Biochemist: This site on a bacterial carrier domain-containing protein mixes greasy side chains with acidic ones. How does an antibody cover the first kind without leaving the second buried and unpaired?

The target sequence is: MNKQHVIDDLYLIMKDDMQLPHMDQFHANARLNQDLYLDSVQFLQLLLNLELKKGYNIPDDALSGEAFVSVDSLAEFLLSLQQEAV

The starting antibody Fv is: VH: QVQLQQSGPRLVRPSQTLSLTCAISGDSVSSTSVEWSWIRQSPSRGLEWLGRTRYRGSWYNDYAVSVKSRITVNPDTSRNQFTLQLNSVTPEDTALYYCARVTFGGGTFFPMFDYWGQGTLVTVSS VL: QSALTQPASVSGSPGQSITISCTGTSSLRRAMSLVSWYQQHPDKAPKVLLYRVSKRASGVSSRFSGSKSGNTASLTISGLQAEDQADYHCSSVNLPTVSVFGGGTKLTVL

In silico complex, binder last:
Amino acid sequence: MNKQHVIDDLYLIMKDDMQLPHMDQFHANARLNQDLYLDSVQFLQLLLNLELKKGYNIPDDALSGEAFVSVDSLAEFLLSLQQEAV
Amino acid sequence: QVQLQQSGPRLVRPSQTLSLTCAISGDSVSSTSVEWSWIRQSPSRGLEWLGRTRYRGSWYNDYAVSVKSRITVNPDTSRNQFTLQLNSVTPEDTALYYCARVTFGGGTFFPMFDYWGQGTLVTVSS
Amino acid sequence: QSALTQPASVSGSPGQSITISCTGTSSLRRAMSLVSWYQQHPDKAPKVLLYRVSKRASGVSSRFSGSKSGNTASLTISGLQAEDQADYHCSSVNLPTVSVFGGGTKLTVL
């Protein structure tokens, strides 16, 4: 698993499983709130779908505010969590 | 300073529509950084979130499952307000109704209800 | 039944510290990192105290603090004062319901 794989999984979950609007604006530098309009409920839904449908390991207390600016920063954060889980 | 001023009838008959208005000063109903919610309070259910409206390039509404079939929340940008309509009311809808602003500390993911209207006690009775 | 459970009442004497719990169901464990707390005096609207578990809203006394362990968030009021007598509510987000409140806790200052 690499960062691009995580970005691809984010796209598929957000577009297909969550059917979020504005997915035509999705790219690595897209800002989660300002460009993609993701809120806290949708963010929790995204994490749950990644766990259930893609098998991600996301600890319950992983909600740090620093990782949630862009698609790229979220993907980096998620990737780090998978590598720590061994 | 943000203030939320509520208005609307205090007595509604069963099967009718409950309508309340929340007028906003010190902010815009179309602000892209906040959300606008209705919440009610009763002795038996405590505080109960009902629904929200928010502007994010378009208007988006979300409603509590318990009232989703009967509720509408409408923004009105020309009057800088938002309204609650709850259809087909029963005595179980008797409650103190609040409007509130939702803002987000530290960005977009940490909500709080930071300003509340004064409350409107609505009684549903024959 | 609310997805957030609070004790119905707690009491304390002036100068003591008290803690009010807010426990989410297992499905809310991650959402418990988003908990906010509200104080409500009789005949008044709620007023925000804390958000993101432990962050104080503007103008809130440092006597109010928050913490979380597992799926339980806690509001602690230190140096209890008569004016702290009020109802206290926790709130978080819940799927598919956007927002949820706990049942509320009546604090009595003896």

Structural biologist: We can follow that through mutations, each step compared with the baseline, the best design so far. All structures and outcomes here are model predictions, untested by experiment. Numbering is sequential along each chain, and residues without a heavy-chain or light-chain label belong to the target.

Biochemist: What does heavy-chain R54T+F109Y do?

Structural biologist: Heavy-chain Arg54 forms a salt bridge with target Asp39, and heavy-chain Phe109 lies against Leu38, Asp39, Phe43 and Phe68. The pair is computed to be unfavorable. No reliable pose emerges, so either the lost charge or a hydroxyl among nonpolar groups could be responsible.

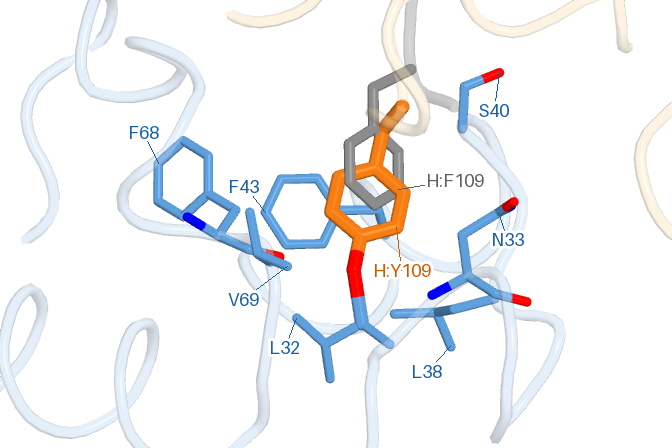
Heavy-chain F109Y, old side chain gray and new orange, with target residues including Leu38, Phe43 and Phe68 in blue. Each close-up shows one of several predicted models, with close polar atoms joined by dashes; some don't hold up in repeat predictions, and the text doesn't count them.

Biochemist: And heavy-chain Y60F?

Structural biologist: The tyrosine hydrogen-bonds to His22. Removing its hydroxyl is predicted to be neutral, so the baseline stays. The ring now rests on Pro21, and the heavy-chain Arg56 backbone bonds to His22, perhaps compensating.

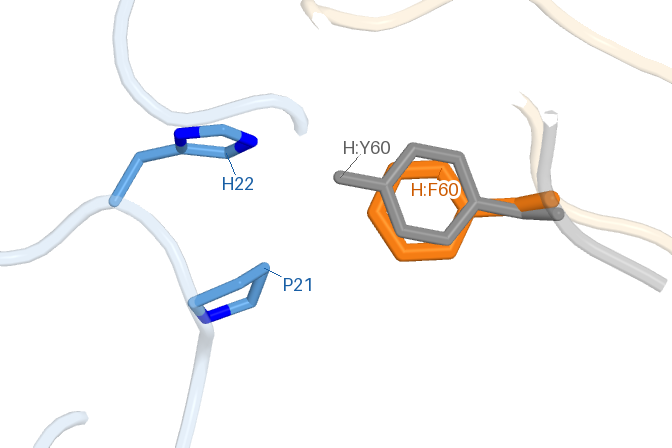
Heavy-chain Y60F beside target Pro21 and His22.

Biochemist: What about light-chain R29S+R30T?

Structural biologist: Both arginines pair with Asp60. Light-chain Arg30 also pairs with Glu51, contacts Leu44 and Leu63, and hydrogen-bonds to the Ile58 backbone. Predicted affinity falls sharply. The pose is uncertain, but short neutral residues probably supply neither the charge nor the reach.

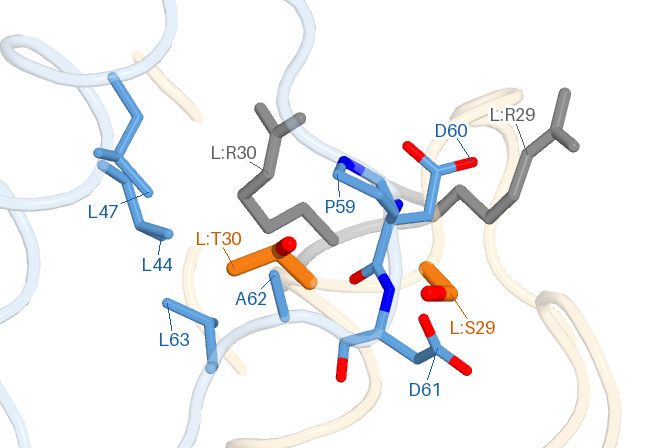
Light-chain R29S+R30T, overlaid on the earlier design's pose, near target Leu44, Asp60 and Leu63.

Biochemist: How does heavy-chain R54G+Y60W fare?

Structural biologist: It replaces partners of Asp39 and His22, and is predicted to be deleterious. Tryptophan meets Pro21, while glycine holds nothing steadily. The missing salt bridge is a plausible cause, though neither mutation is isolated.

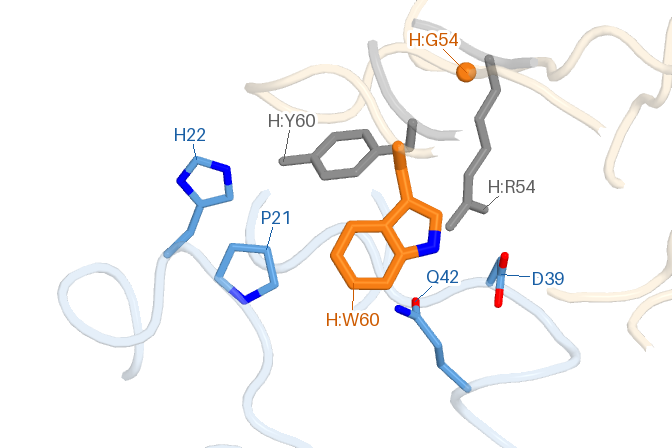
Heavy-chain R54G+Y60W with target Pro21, His22, Asp39 and Gln42.

Biochemist: And heavy-chain T108S + light-chain R29K?

Structural biologist: The threonine touches Asn33, and the arginine pairs with Asp60. Predicted affinity hardly moves, and neither is kept. Serine lets go of Asn33, apparently a minor contact, while lysine preserves the salt bridge.

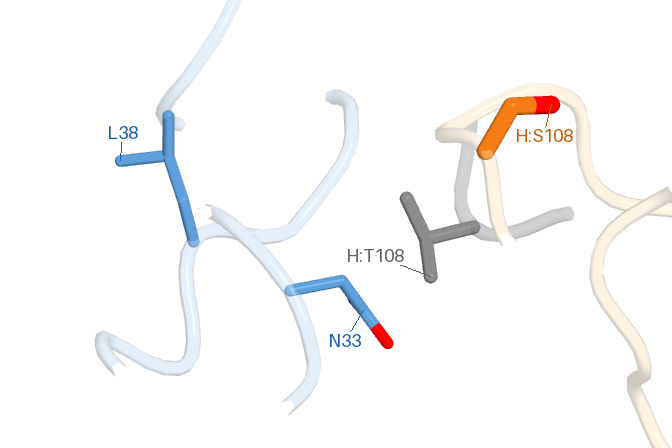
Heavy-chain T108S near target Asn33 and Leu38.

Biochemist: What happens with heavy-chain F104Y?

Structural biologist: This phenylalanine has no consistent target contact. The mutation is predicted to stabilize the complex and joins the baseline. Tyrosine only grazes Asn33, Asp39 and Ser40, while heavy-chain Pro111 gains Ser40 and heavy-chain Phe109 loses Asp39. A hydroxyl may suit this polar patch, but such faint contacts explain little.

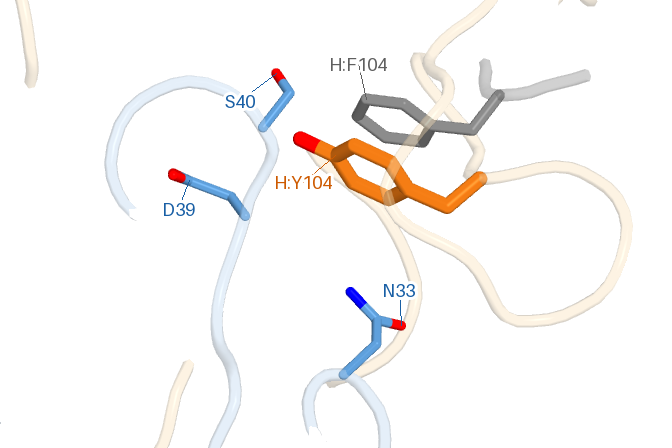
Heavy-chain F104Y with target Asn33, Asp39 and Ser40.

Biochemist: And light-chain L34F+P96E?

Structural biologist: The leucine sits against Leu44, and the proline brushes Val41 and Gln45. Predicted affinity rises, so both are carried forward. Phenylalanine spans Ser40, Phe43 and Leu44, whereas glutamate finds no steady partner. Broader coverage of that helix is the likelier reason, though the two effects are not separated.

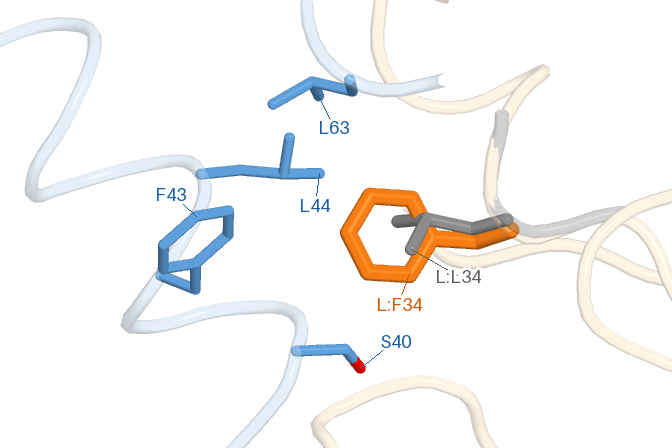
Light-chain L34F with target Ser40, Phe43, Leu44 and Leu63.

Biochemist: What about heavy-chain R52Y+F109W?

Structural biologist: The arginine pairs with Asp39, and the phenylalanine sits among Leu32, Leu38, Phe43 and Phe68. This step is computed to be strongly unfavorable. Tyrosine offers Asp39 only a hydrogen bond, and heavy-chain Arg54 loses its salt bridge too. Tryptophan keeps most contacts and bonds to the Phe68 backbone. Lost charge pairing probably matters, and extra bulk may contribute.

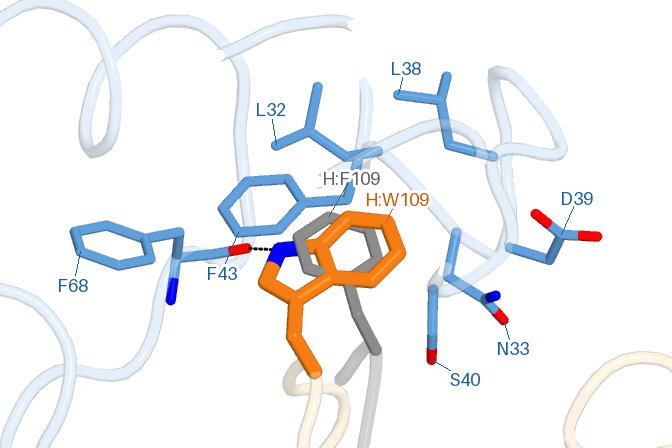
Heavy-chain F109W among target Leu32, Leu38, Phe43 and Phe68.

Biochemist: And heavy-chain T32Y+R52H?

Structural biologist: The threonine just reaches Tyr37, and the arginine again pairs with Asp39. The combination is predicted to destabilize the complex. The new tyrosine leans on Tyr37, but histidine makes no lasting contact. Added packing apparently cannot repay the salt bridge.

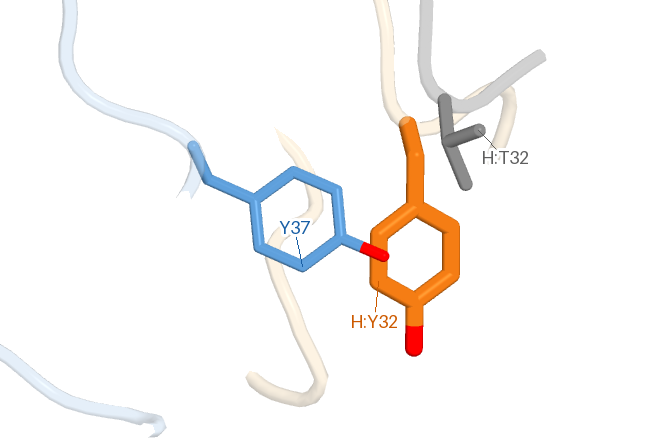
Heavy-chain T32Y beside target Tyr37.

Biochemist: What does light-chain R52E do?

Structural biologist: This arginine skims the stretch from Leu63 to Glu66. Reversing its charge is predicted to be neutral and is not kept. Glutamate hydrogen-bonds to the Gly65 backbone, and charge seems unimportant at this edge.

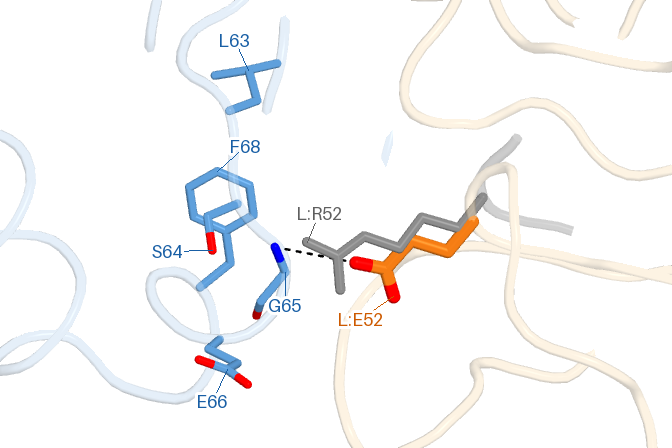
Light-chain R52E near target Leu63, Ser64, Gly65 and Glu66.

Biochemist: And heavy-chain F110L?

Structural biologist: The ring makes only glancing contact with Leu63. Predicted affinity falls. Leucine is just as loosely engaged, with Ser40, so the contacts do not explain the loss.

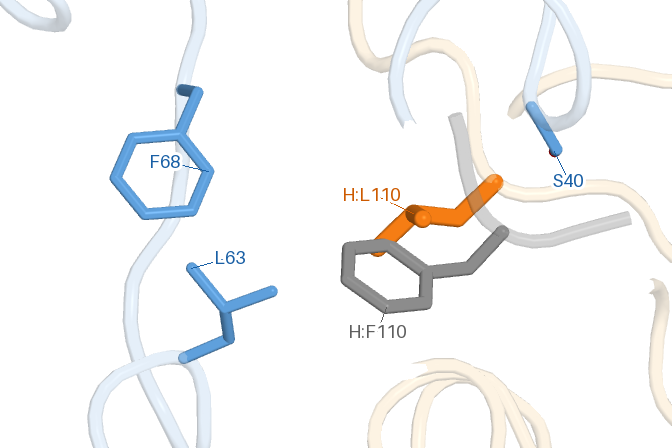
Heavy-chain F110L with target Ser40, Leu63 and Phe68.

Biochemist: How about heavy-chain F109L + light-chain S33F?

Structural biologist: The phenylalanine occupies the hydrophobic cluster around Phe43, also touching Asp39 and Ser40, while the serine scarcely meets Leu63. The step is predicted to be beneficial, and both enter the baseline. Leucine retains Leu32, Asn33, Leu38, Phe43 and Phe68, and the new light-chain ring covers Asp61 and Leu63. Heavy-chain Tyr104 also settles against Asp39. A better fit, more buried surface, or both could account for it.

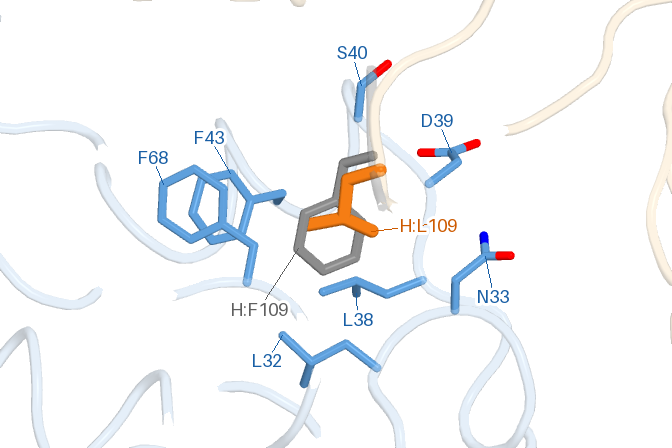
Heavy-chain F109L among target Leu32, Leu38, Phe43 and Phe68.

Biochemist: And heavy-chain T32I + light-chain F34P?

Structural biologist: The threonine grazes Tyr37, and the phenylalanine covers Ser40, Phe43 and Leu44. The pair is predicted to be highly deleterious. Neither replacement holds a contact, and light-chain Arg29 loses Asp60. Proline removes the ring and may also distort the loop.

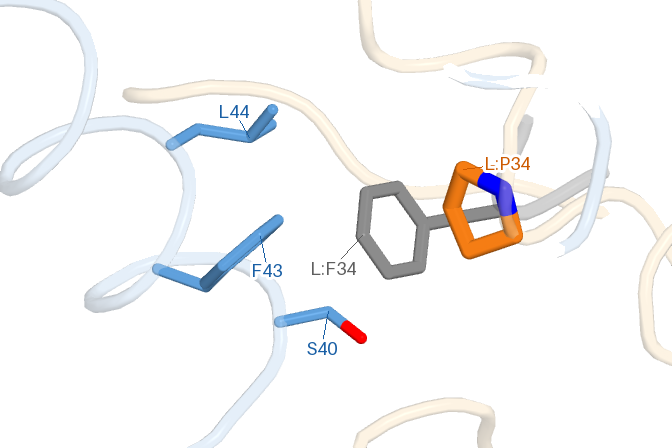
Light-chain F34P with target Ser40, Phe43 and Leu44.

Biochemist: What about heavy-chain L109N + light-chain V93M?

Structural biologist: The leucine sits in the hydrophobic cluster, and the valine touches Ser40 and Val41. Predicted affinity falls steeply. Asparagine retains only Phe43, although methionine adds Leu44. A polar amide is probably a poor match for those greasy surroundings.

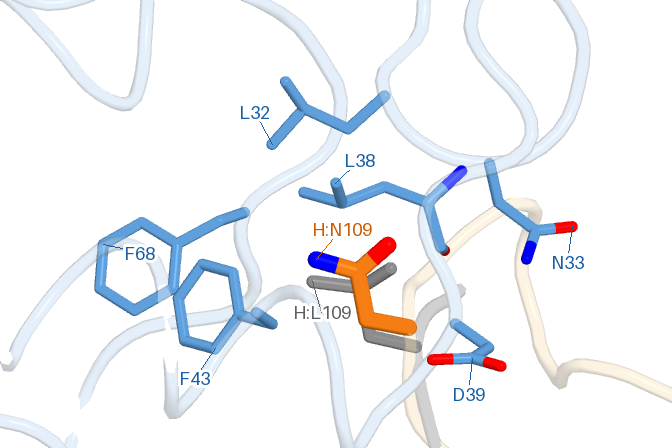
Heavy-chain L109N among target Leu32, Leu38, Phe43 and Phe68.

Biochemist: And heavy-chain G57S + light-chain R30W?

Structural biologist: The glycine has no regular partner, while the arginine bridges Glu51 and Asp60 and lies along Leu44 and Leu63. The step is predicted to be neutral, leaving the baseline unchanged. Serine brushes His22 and Tyr37. Tryptophan spreads over Leu44, Leu47, Leu48, Ile58 and Leu63, and light-chain Arg29 takes over Glu51. Packing and a neighboring charge may offset the lost salt bridges.

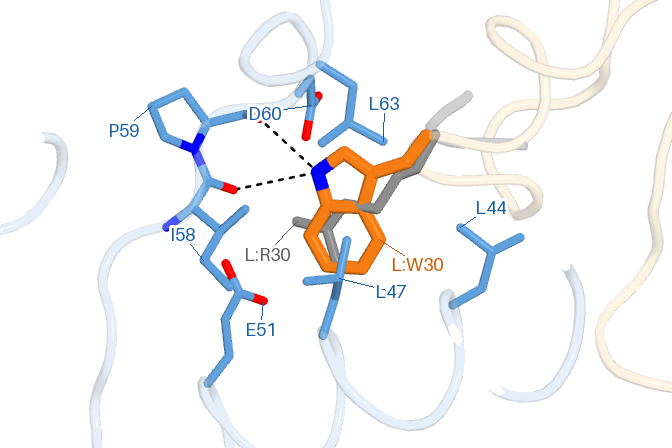
Light-chain R30W with target Leu44, Leu47, Glu51, Ile58 and Asp60.

Biochemist: Which design comes out best?

Structural biologist: The one carrying heavy-chain F104Y+F109L and light-chain S33F+L34F+P96E. Its interface is confidently modelled, and its predicted affinity is far above the start's.

Its sequence is: VH: QVQLQQSGPRLVRPSQTLSLTCAISGDSVSSTSVEWSWIRQSPSRGLEWLGRTRYRGSWYNDYAVSVKSRITVNPDTSRNQFTLQLNSVTPEDTALYYCARVTYGGGTLFPMFDYWGQGTLVTVSS VL: QSALTQPASVSGSPGQSITISCTGTSSLRRAMFFVSWYQQHPDKAPKVLLYRVSKRASGVSSRFSGSKSGNTASLTISGLQAEDQADYHCSSVNLETVSVFGGGTKLTVL

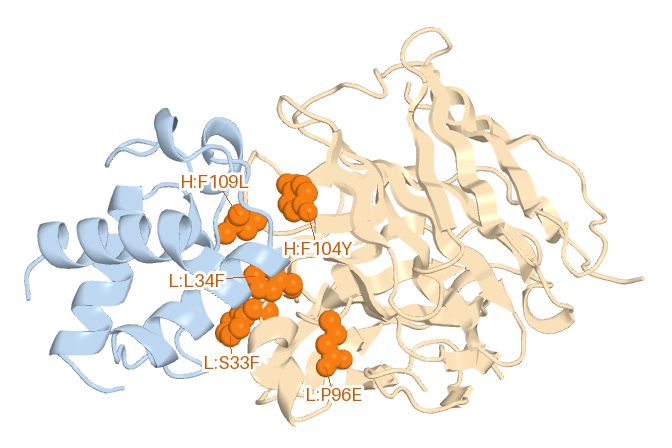
The final complex, target pale blue and binder pale orange, with side chains that differ from the start as orange spheres.

Biochemist: So what does this target want?

Structural biologist: The predictions favor hydrophobic packing flanked by positive charge. Heavy-chain Leu109 suits the cluster of Leu32, Leu38, Phe43 and Phe68, while light-chain Phe33 and Phe34 cover the surface around target Leu63 and Leu44. Tyrosine is preferred at heavy-chain 104 and phenylalanine at heavy-chain 110, for less evident reasons.

They also favor arginines at heavy-chain 52 and 54 for Asp39, and long side chains at light-chain 29 and 30, with some positive charge, for Glu51 and Asp60. Lysine is tolerated at the first of those light-chain positions and tryptophan at the second.

They disfavor stripping away these charges, putting proline at light-chain 34, or placing a polar or oversized residue at heavy-chain 109. Those warnings come from paired mutations, so each position's share remains an inference.